User: The target is a TPR repeat-containing protein from Microcoleaceae.

Target sequence: MLQNSPNNPEIYQELGQQLHRQGYLKEAIDCYQKGIEQQGEPIHLWFYRNLGEALISYQSSVISHH

Starting binder sequence: MSKRLKKLVKKAIRKVRRDIKEAEKNAKNTEEELEALEEAGEEVTREIAKEFGLSKKEEKEVYKELAEVIAPSAIKAIDRGKAKIEAQ

Modelled complex:
Amino acid sequence: MLQNSPNNPEIYQELGQQLHRQGYLKEAIDCYQKGIEQQGEPIHLWFYRNLGEALISYQSSVISHH
Amino acid sequence: MSKRLKKLVKKAIRKVRRDIKEAEKNAKNTEEELEALEEAGEEVTREIAKEFGLSKKEEKEVYKELAEVIAPSAIKAIDRGKAKIEAQ
């Protein structure tokens, strides 16, 4: 179980970053989105930035396979 | 939150709303827009905290209020980025 408390946002960030570094881009995107959905208060803006980085990497990956 | 802090938060929100518009207008992609939004929240908070000598607790409250104002625009930027990927 990845998260059962909204006070552990670093778990989603750390996992998402690991997935991103390893090239699991869809999984990183999903991980950051789960973190956003569960963060509650306070809102952590770096989730949104990290998700943006993963989306751009994924977009580049999809384009290069054409 | 004190009356003084509420006035500072209102000032900070106005500045951040300008930064939100600039980020949406000027960013080349989703990543740049979201980076600019995060930086706006952090920089405006830091500037207000330094200028007016806010405690760490007060600084966190300013950041919290700014993040709540910024988050809808961050979500819209993400939705636009995802729509571009799905359209490919």

Model: All structures and binding outcomes here are computed predictions, not measurements.

User: The first step changes the binder's A to L at position 74 and I to Y at position 78. Stronger binder, weaker binder, or no change?

Model: Weaker, by prediction. In the binder's third helix, A74 and I78 rest against the target's Y48, and I78 also meets its L51. The variant cannot be placed reliably, so crowding by the larger side chains is only a guess. The starting design remains the parent sequence.

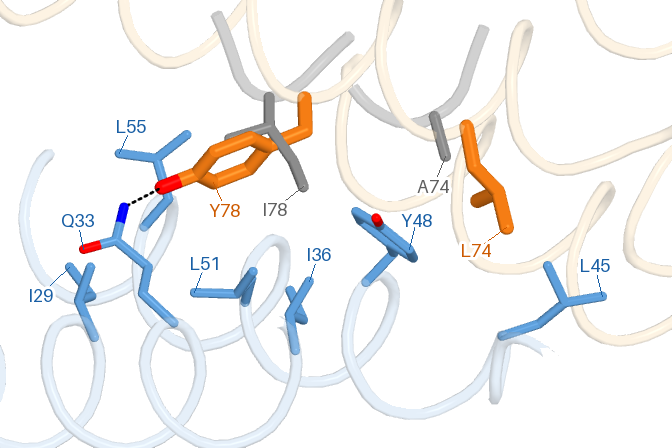
Positions 74 (A to L) and 78 (I to Y), with old side chains gray, new ones orange, and target residues, including Y48 and L51, blue. In every panel, a dashed line is a polar contact in that particular model; the text follows the consensus of the predictions, so the two can differ.

User: Is binding gained or reduced with E to D at position 31 and A to G at position 67?

Model: Predicted binding is reduced. Binder E31 lies against the target's E53 and I56, and binder A67 against its I43 and L45. The new contacts are uncertain. Glycine may cost packing and helix stability, but neither change is tested alone.

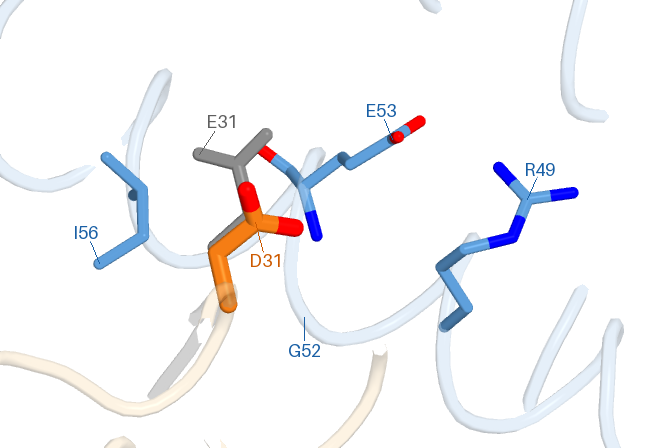
E to D at position 31, beside target E53 and I56.

User: With N to M at position 29 and I to L at position 70, does the binder hold on any differently?

Model: Yes, it is predicted to lose much of its hold. The binder's loop residue N29 touches target I56, and its helical I70 touches target L45. No dependable complex emerges, and the old contacts do not explain the loss.

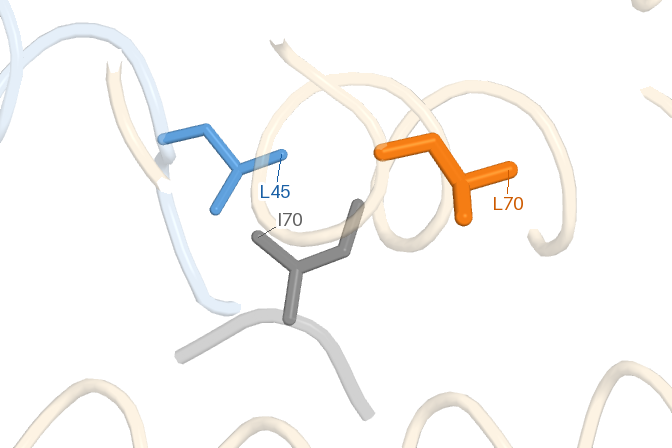
I to L at position 70, overlaid on the parent's pose beside target L45.

User: Does L to A at position 34 make a stronger binder?

Model: Yes, far stronger in the prediction, and this becomes the parent sequence. L34, in the binder's second helix, presses against target Y48, whereas alanine only grazes target Y48 and R49. Leucine may be too bulky here, keeping the surrounding surfaces from settling together.

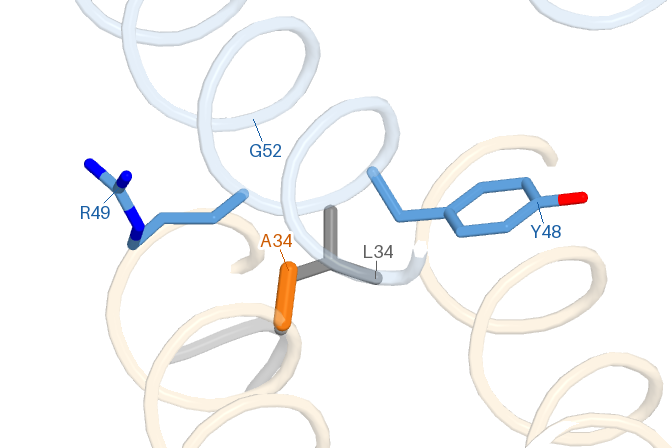
L to A at position 34, facing target Y48, R49 and G52.

User: How would you sort E to F at position 38: stronger, weaker, or unchanged?

Model: Much weaker, as computed. Binder E38 lies against the target's L45, W46 and R49, forming a salt bridge with that arginine. The variant has no trustworthy placement, but phenylalanine cannot pair with a charge that way, which plausibly contributes.

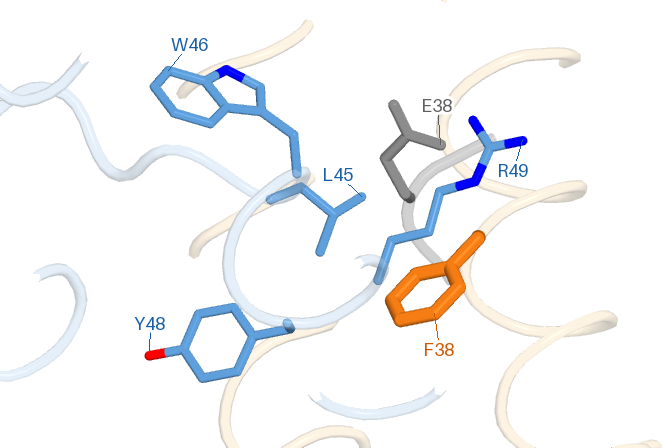
E to F at position 38, among target L45, W46, Y48 and R49.

User: Do I to T at position 70 and I to F at position 85 raise or lower binding?

Model: They lower predicted binding sharply. Binder I70 meets target L45, while binder I85 nestles among target L55, Y58 and Q59. The new arrangement is unresolved. Threonine offers less nonpolar surface and phenylalanine needs more room, so either could be responsible.

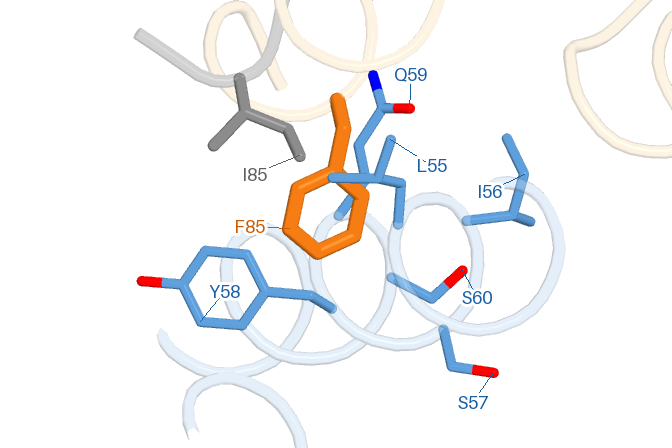
I to F at position 85, overlaid on the parent's pose near target L55, Y58 and Q59.

User: Does the grip differ with L to Q at position 37 and K to H at position 84?

Model: Yes, the modelled grip is far weaker. Binder L37 and K84 only skim target L45 and Q59, respectively, and the variant has no reliable fit, so contacts explain little. L37 might support the binder's own fold.

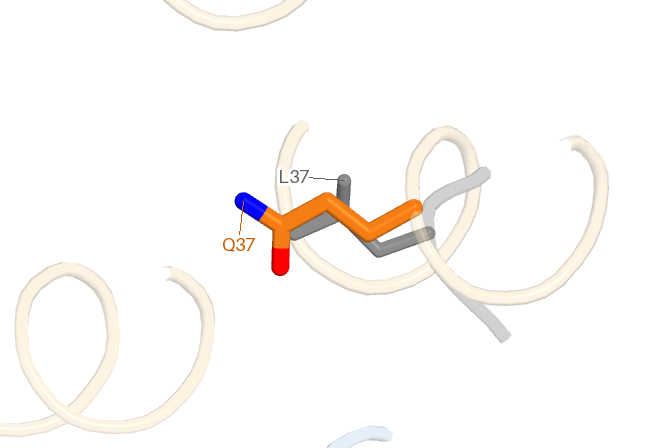
L to Q at position 37, with no target residue close enough to draw.

User: Is the variant with E to L at position 38 and Y to F at position 63 stronger?

Model: No, it is predicted to be far weaker. Binder E38 pairs with target R49, and in this parent binder Y63 hydrogen-bonds to the backbone of target L45. The variant's geometry is uncertain, but both replacements lack the polar groups involved, a possible reason.

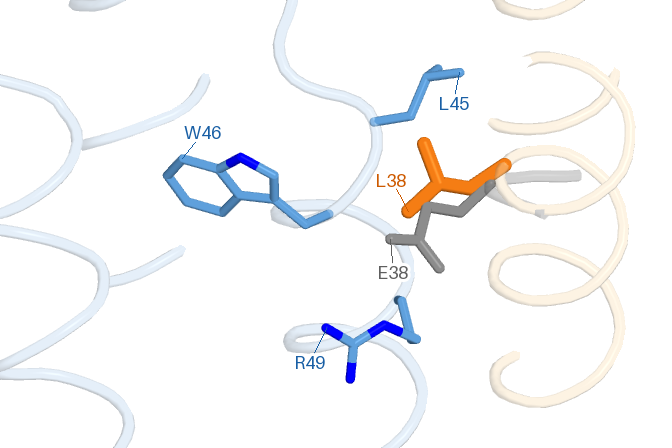
E to L at position 38, overlaid on the parent's pose by target L45, W46 and R49.

User: Stronger, weaker, or no change for E to K at position 68 with I to Q at position 75?

Model: Much stronger, by prediction, and both changes enter the parent sequence. Binder E68 sits near the like-charged target E41, whereas K68 forms a salt bridge with it. Position 75 touches target Y48 either way. Binder A71 gains contact with that tyrosine, while binder Y63 loses its backbone hydrogen bond. Turning repulsion into attraction is a plausible cause, though this step does not isolate it.

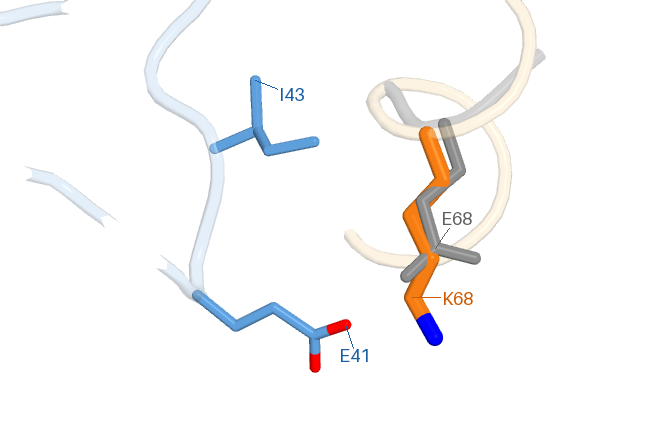
E to K at position 68, near target E41 and I43.

User: Is binding gained or reduced with I to R at position 70?

Model: Greatly reduced, in the model. Arginine still touches target L45, but nearby contacts shift: binder A67 loses target L45, and binder A71 trades target I43 for P42. A long, charged side chain seems to disturb the seating on this nonpolar patch.

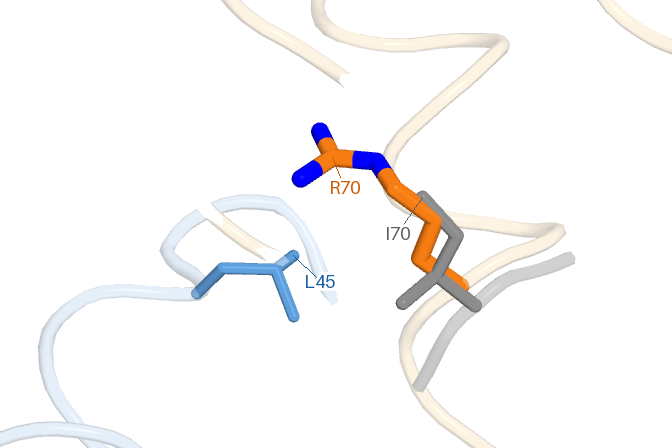
I to R at position 70, next to target L45.

User: If we swap Y to V at position 63 and I to Q at position 85, does the hold differ?

Model: Yes, the expected hold drops steeply. Binder Y63 now only brushes target L45, while binder I85 sits against target L55, Y58 and Q59. The variant cannot be positioned with confidence. Lost nonpolar packing at 85 is one candidate, though valine may also matter.

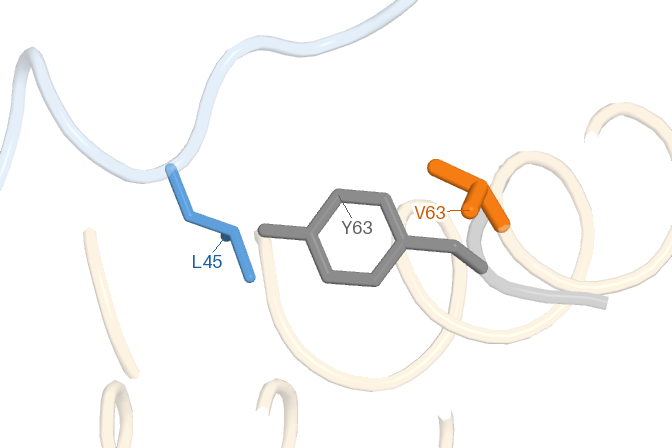
Y to V at position 63, overlaid on the parent's pose near target L45.

User: Do A to Y at position 67 and A to I at position 74 give a stronger binder?

Model: No, a far weaker one is predicted. Binder A67 fits against target I43 and L45, and binder A74 against target Y48. Larger side chains may hold the helix away, although there is no reliable structure to show it.

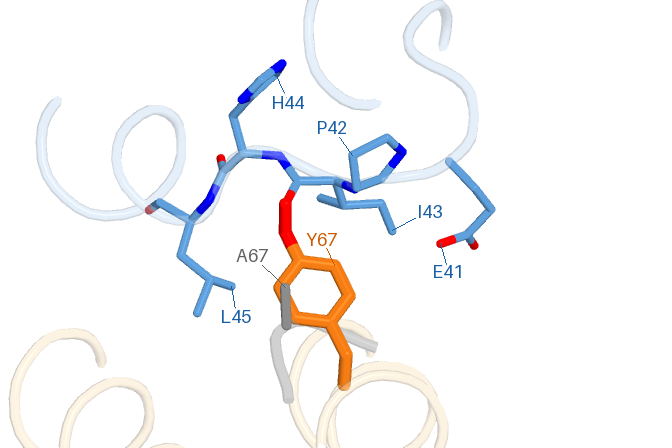
A to Y at position 67, alongside target E41 through L45.

User: Where does K to H at position 64 with K to R at position 68 fall: stronger, weaker, or unchanged?

Model: Essentially unchanged in the prediction, so the parent sequence stays. Binder K64 has only glancing contact with target E41, and H64 leans on target P42. Binder R68 keeps the salt bridge to target E41, suggesting either positive residue serves.

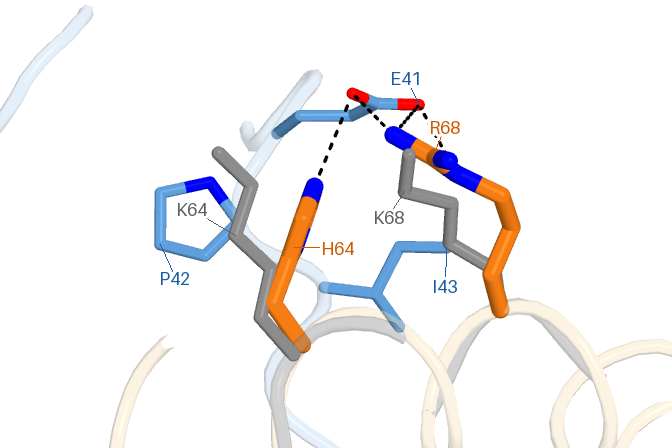
K to H at position 64 and K to R at position 68, by target E41, P42 and I43.

User: Does binding rise or fall with A to F at position 74 and I to R at position 85?

Model: Computed binding falls a long way. The changes put a large ring where alanine meets target Y48, and a charge where isoleucine meets target L55, Y58 and Q59. Either might fit poorly, but the new contacts are unknown.

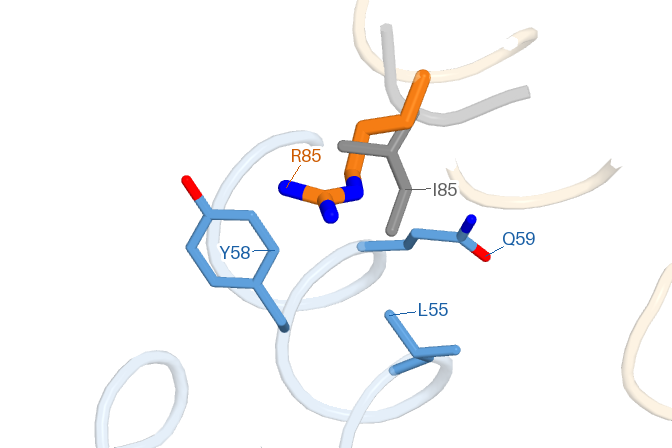
I to R at position 85, near target L55, Y58 and Q59.

User: Does the binder hold on differently with E to A at position 35?

Model: Not really; the predicted hold is similar, and the change is not kept. Both side chains touch target R49, and despite contact shifts elsewhere, this glutamate appears dispensable.

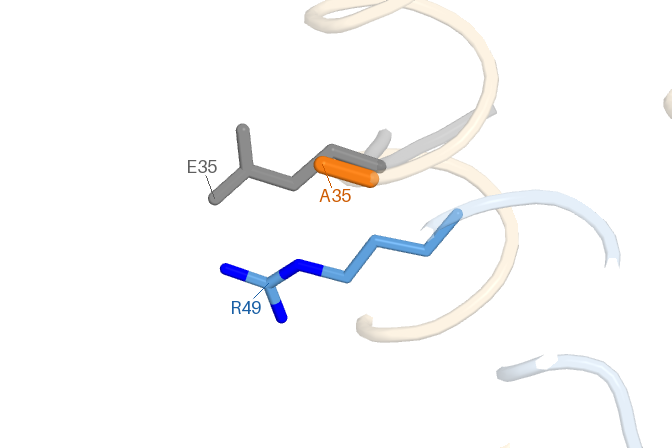
E to A at position 35, beside target R49.

User: Is the variant with E to Y at position 35 stronger?

Model: No, it is expected to bind about as well, and the parent sequence stands. Tyrosine rests against target R49 as glutamate does, so this position seems tolerant of both size and charge.

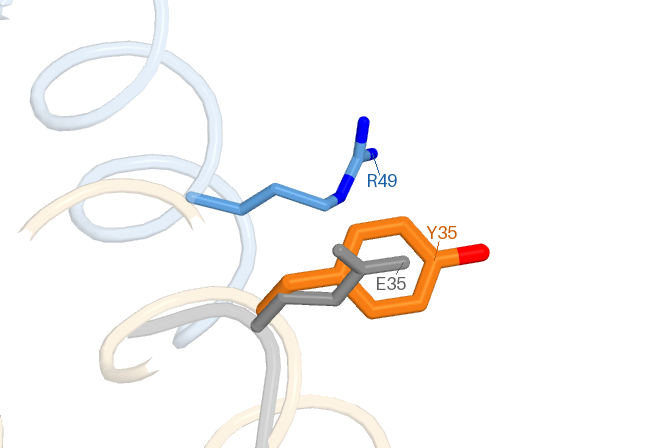
E to Y at position 35, beside target R49.

User: Sort E to Q at position 38 with A to V at position 71: stronger, weaker, or no change?

Model: Weaker, as modelled. Binder Q38 still touches target L45, W46 and R49 but loses the salt bridge, while V71 keeps alanine's contacts with target I43 and Y48. Every replacement at 38 so far fits a need for negative charge, though valine may contribute here.

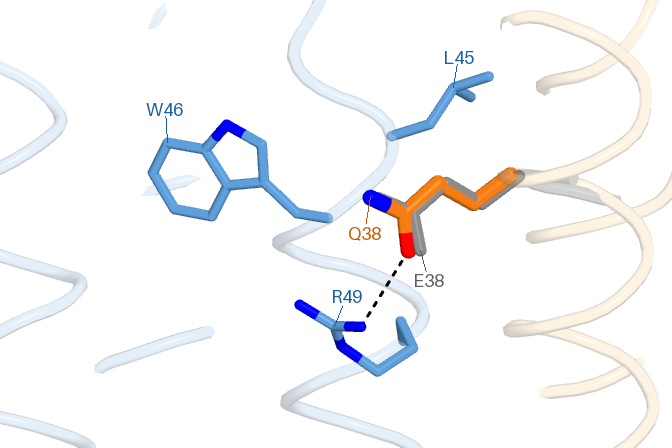
E to Q at position 38, among target L45, W46 and R49.

User: Is binding gained or reduced with T to Y at position 30 and E to A at position 31?

Model: Gained, by prediction, and both changes join the parent sequence. Binder T30 scarcely reaches the target, whereas Y30 lies against target L55 and I56 and hydrogen-bonds to their backbone and to target Q59. Binder A31 touches target G52 and I56 and removes a negative charge near target E53, although binder E35 now sits near that residue. Binder Y63 also gains hydrogen bonds to the backbone of target I43 and L45. Added contact and eased repulsion could both help.

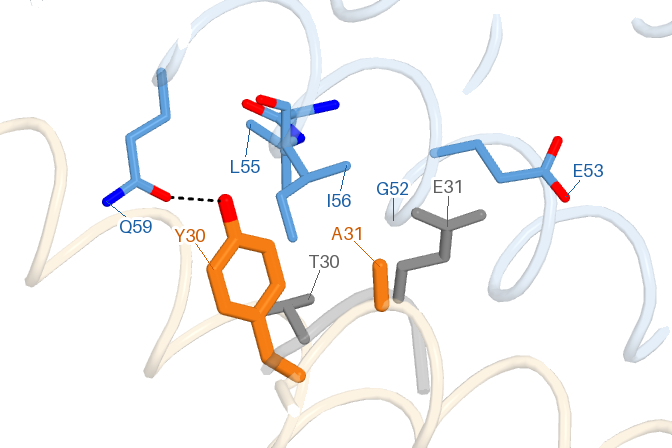
T to Y at position 30 and E to A at position 31, with target G52, E53, L55, I56 and Q59.

User: Does I to L at position 70, alone, alter the hold?

Model: Not really; computed binding is about the same, so isoleucine stays. Leucine keeps the contact with target L45, though binder Y30 and Y63 lose some hydrogen bonds to the target's backbone. This hints that methionine at 29 drives the earlier paired loss, but the parent sequences differ.

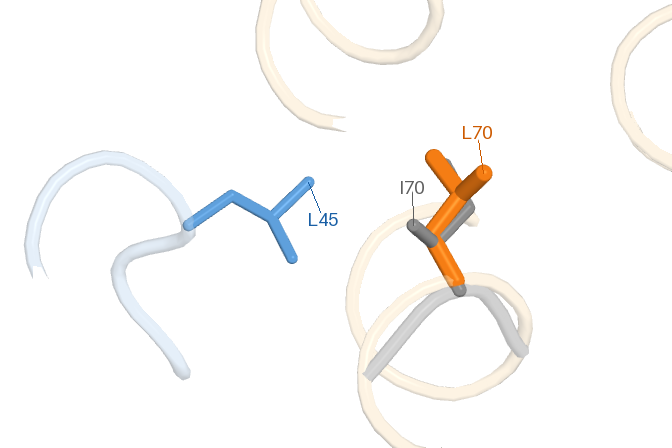
I to L at position 70, next to target L45.

User: Which design ranks best overall, and what does this target want?

Model: The best carries Y30, A31, A34, K68 and Q75, and is predicted to bind far better than the start.

Its sequence is: MSKRLKKLVKKAIRKVRRDIKEAEKNAKNYAEEAEALEEAGEEVTREIAKEFGLSKKEEKEVYKELAKVIAPSAQKAIDRGKAKIEAQ

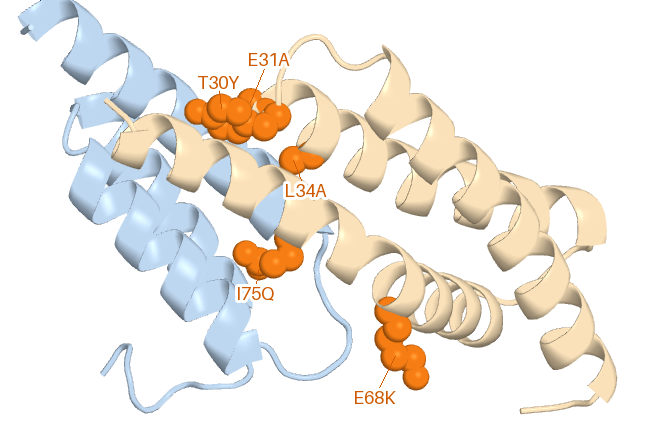
The whole final complex, with the target pale blue, the binder pale orange, and side chains that differ from the start as orange spheres.

The predictions favor two binder helices covering the target's nonpolar I43, L45, Y48, L55 and I56, supported by matched charges. The clearest preferences are a small side chain at binder position 34 and glutamate at 38, opposite target R49. Paired changes also support lysine or arginine at 68, opposite target E41, and tyrosine at 30 with alanine at 31, near target I56.

Along the binder's third helix, they favor isoleucine or leucine at 70. With less certainty, since these positions change only in pairs, they favor keeping tyrosine at 63, alanine at 67, 71 and 74, and isoleucine at 78 and 85. Position 35 is permissive. They disfavor bulk at the close-fitting alanines, loss of the charge at 38, an acidic residue facing target E41, and arginine against target L45.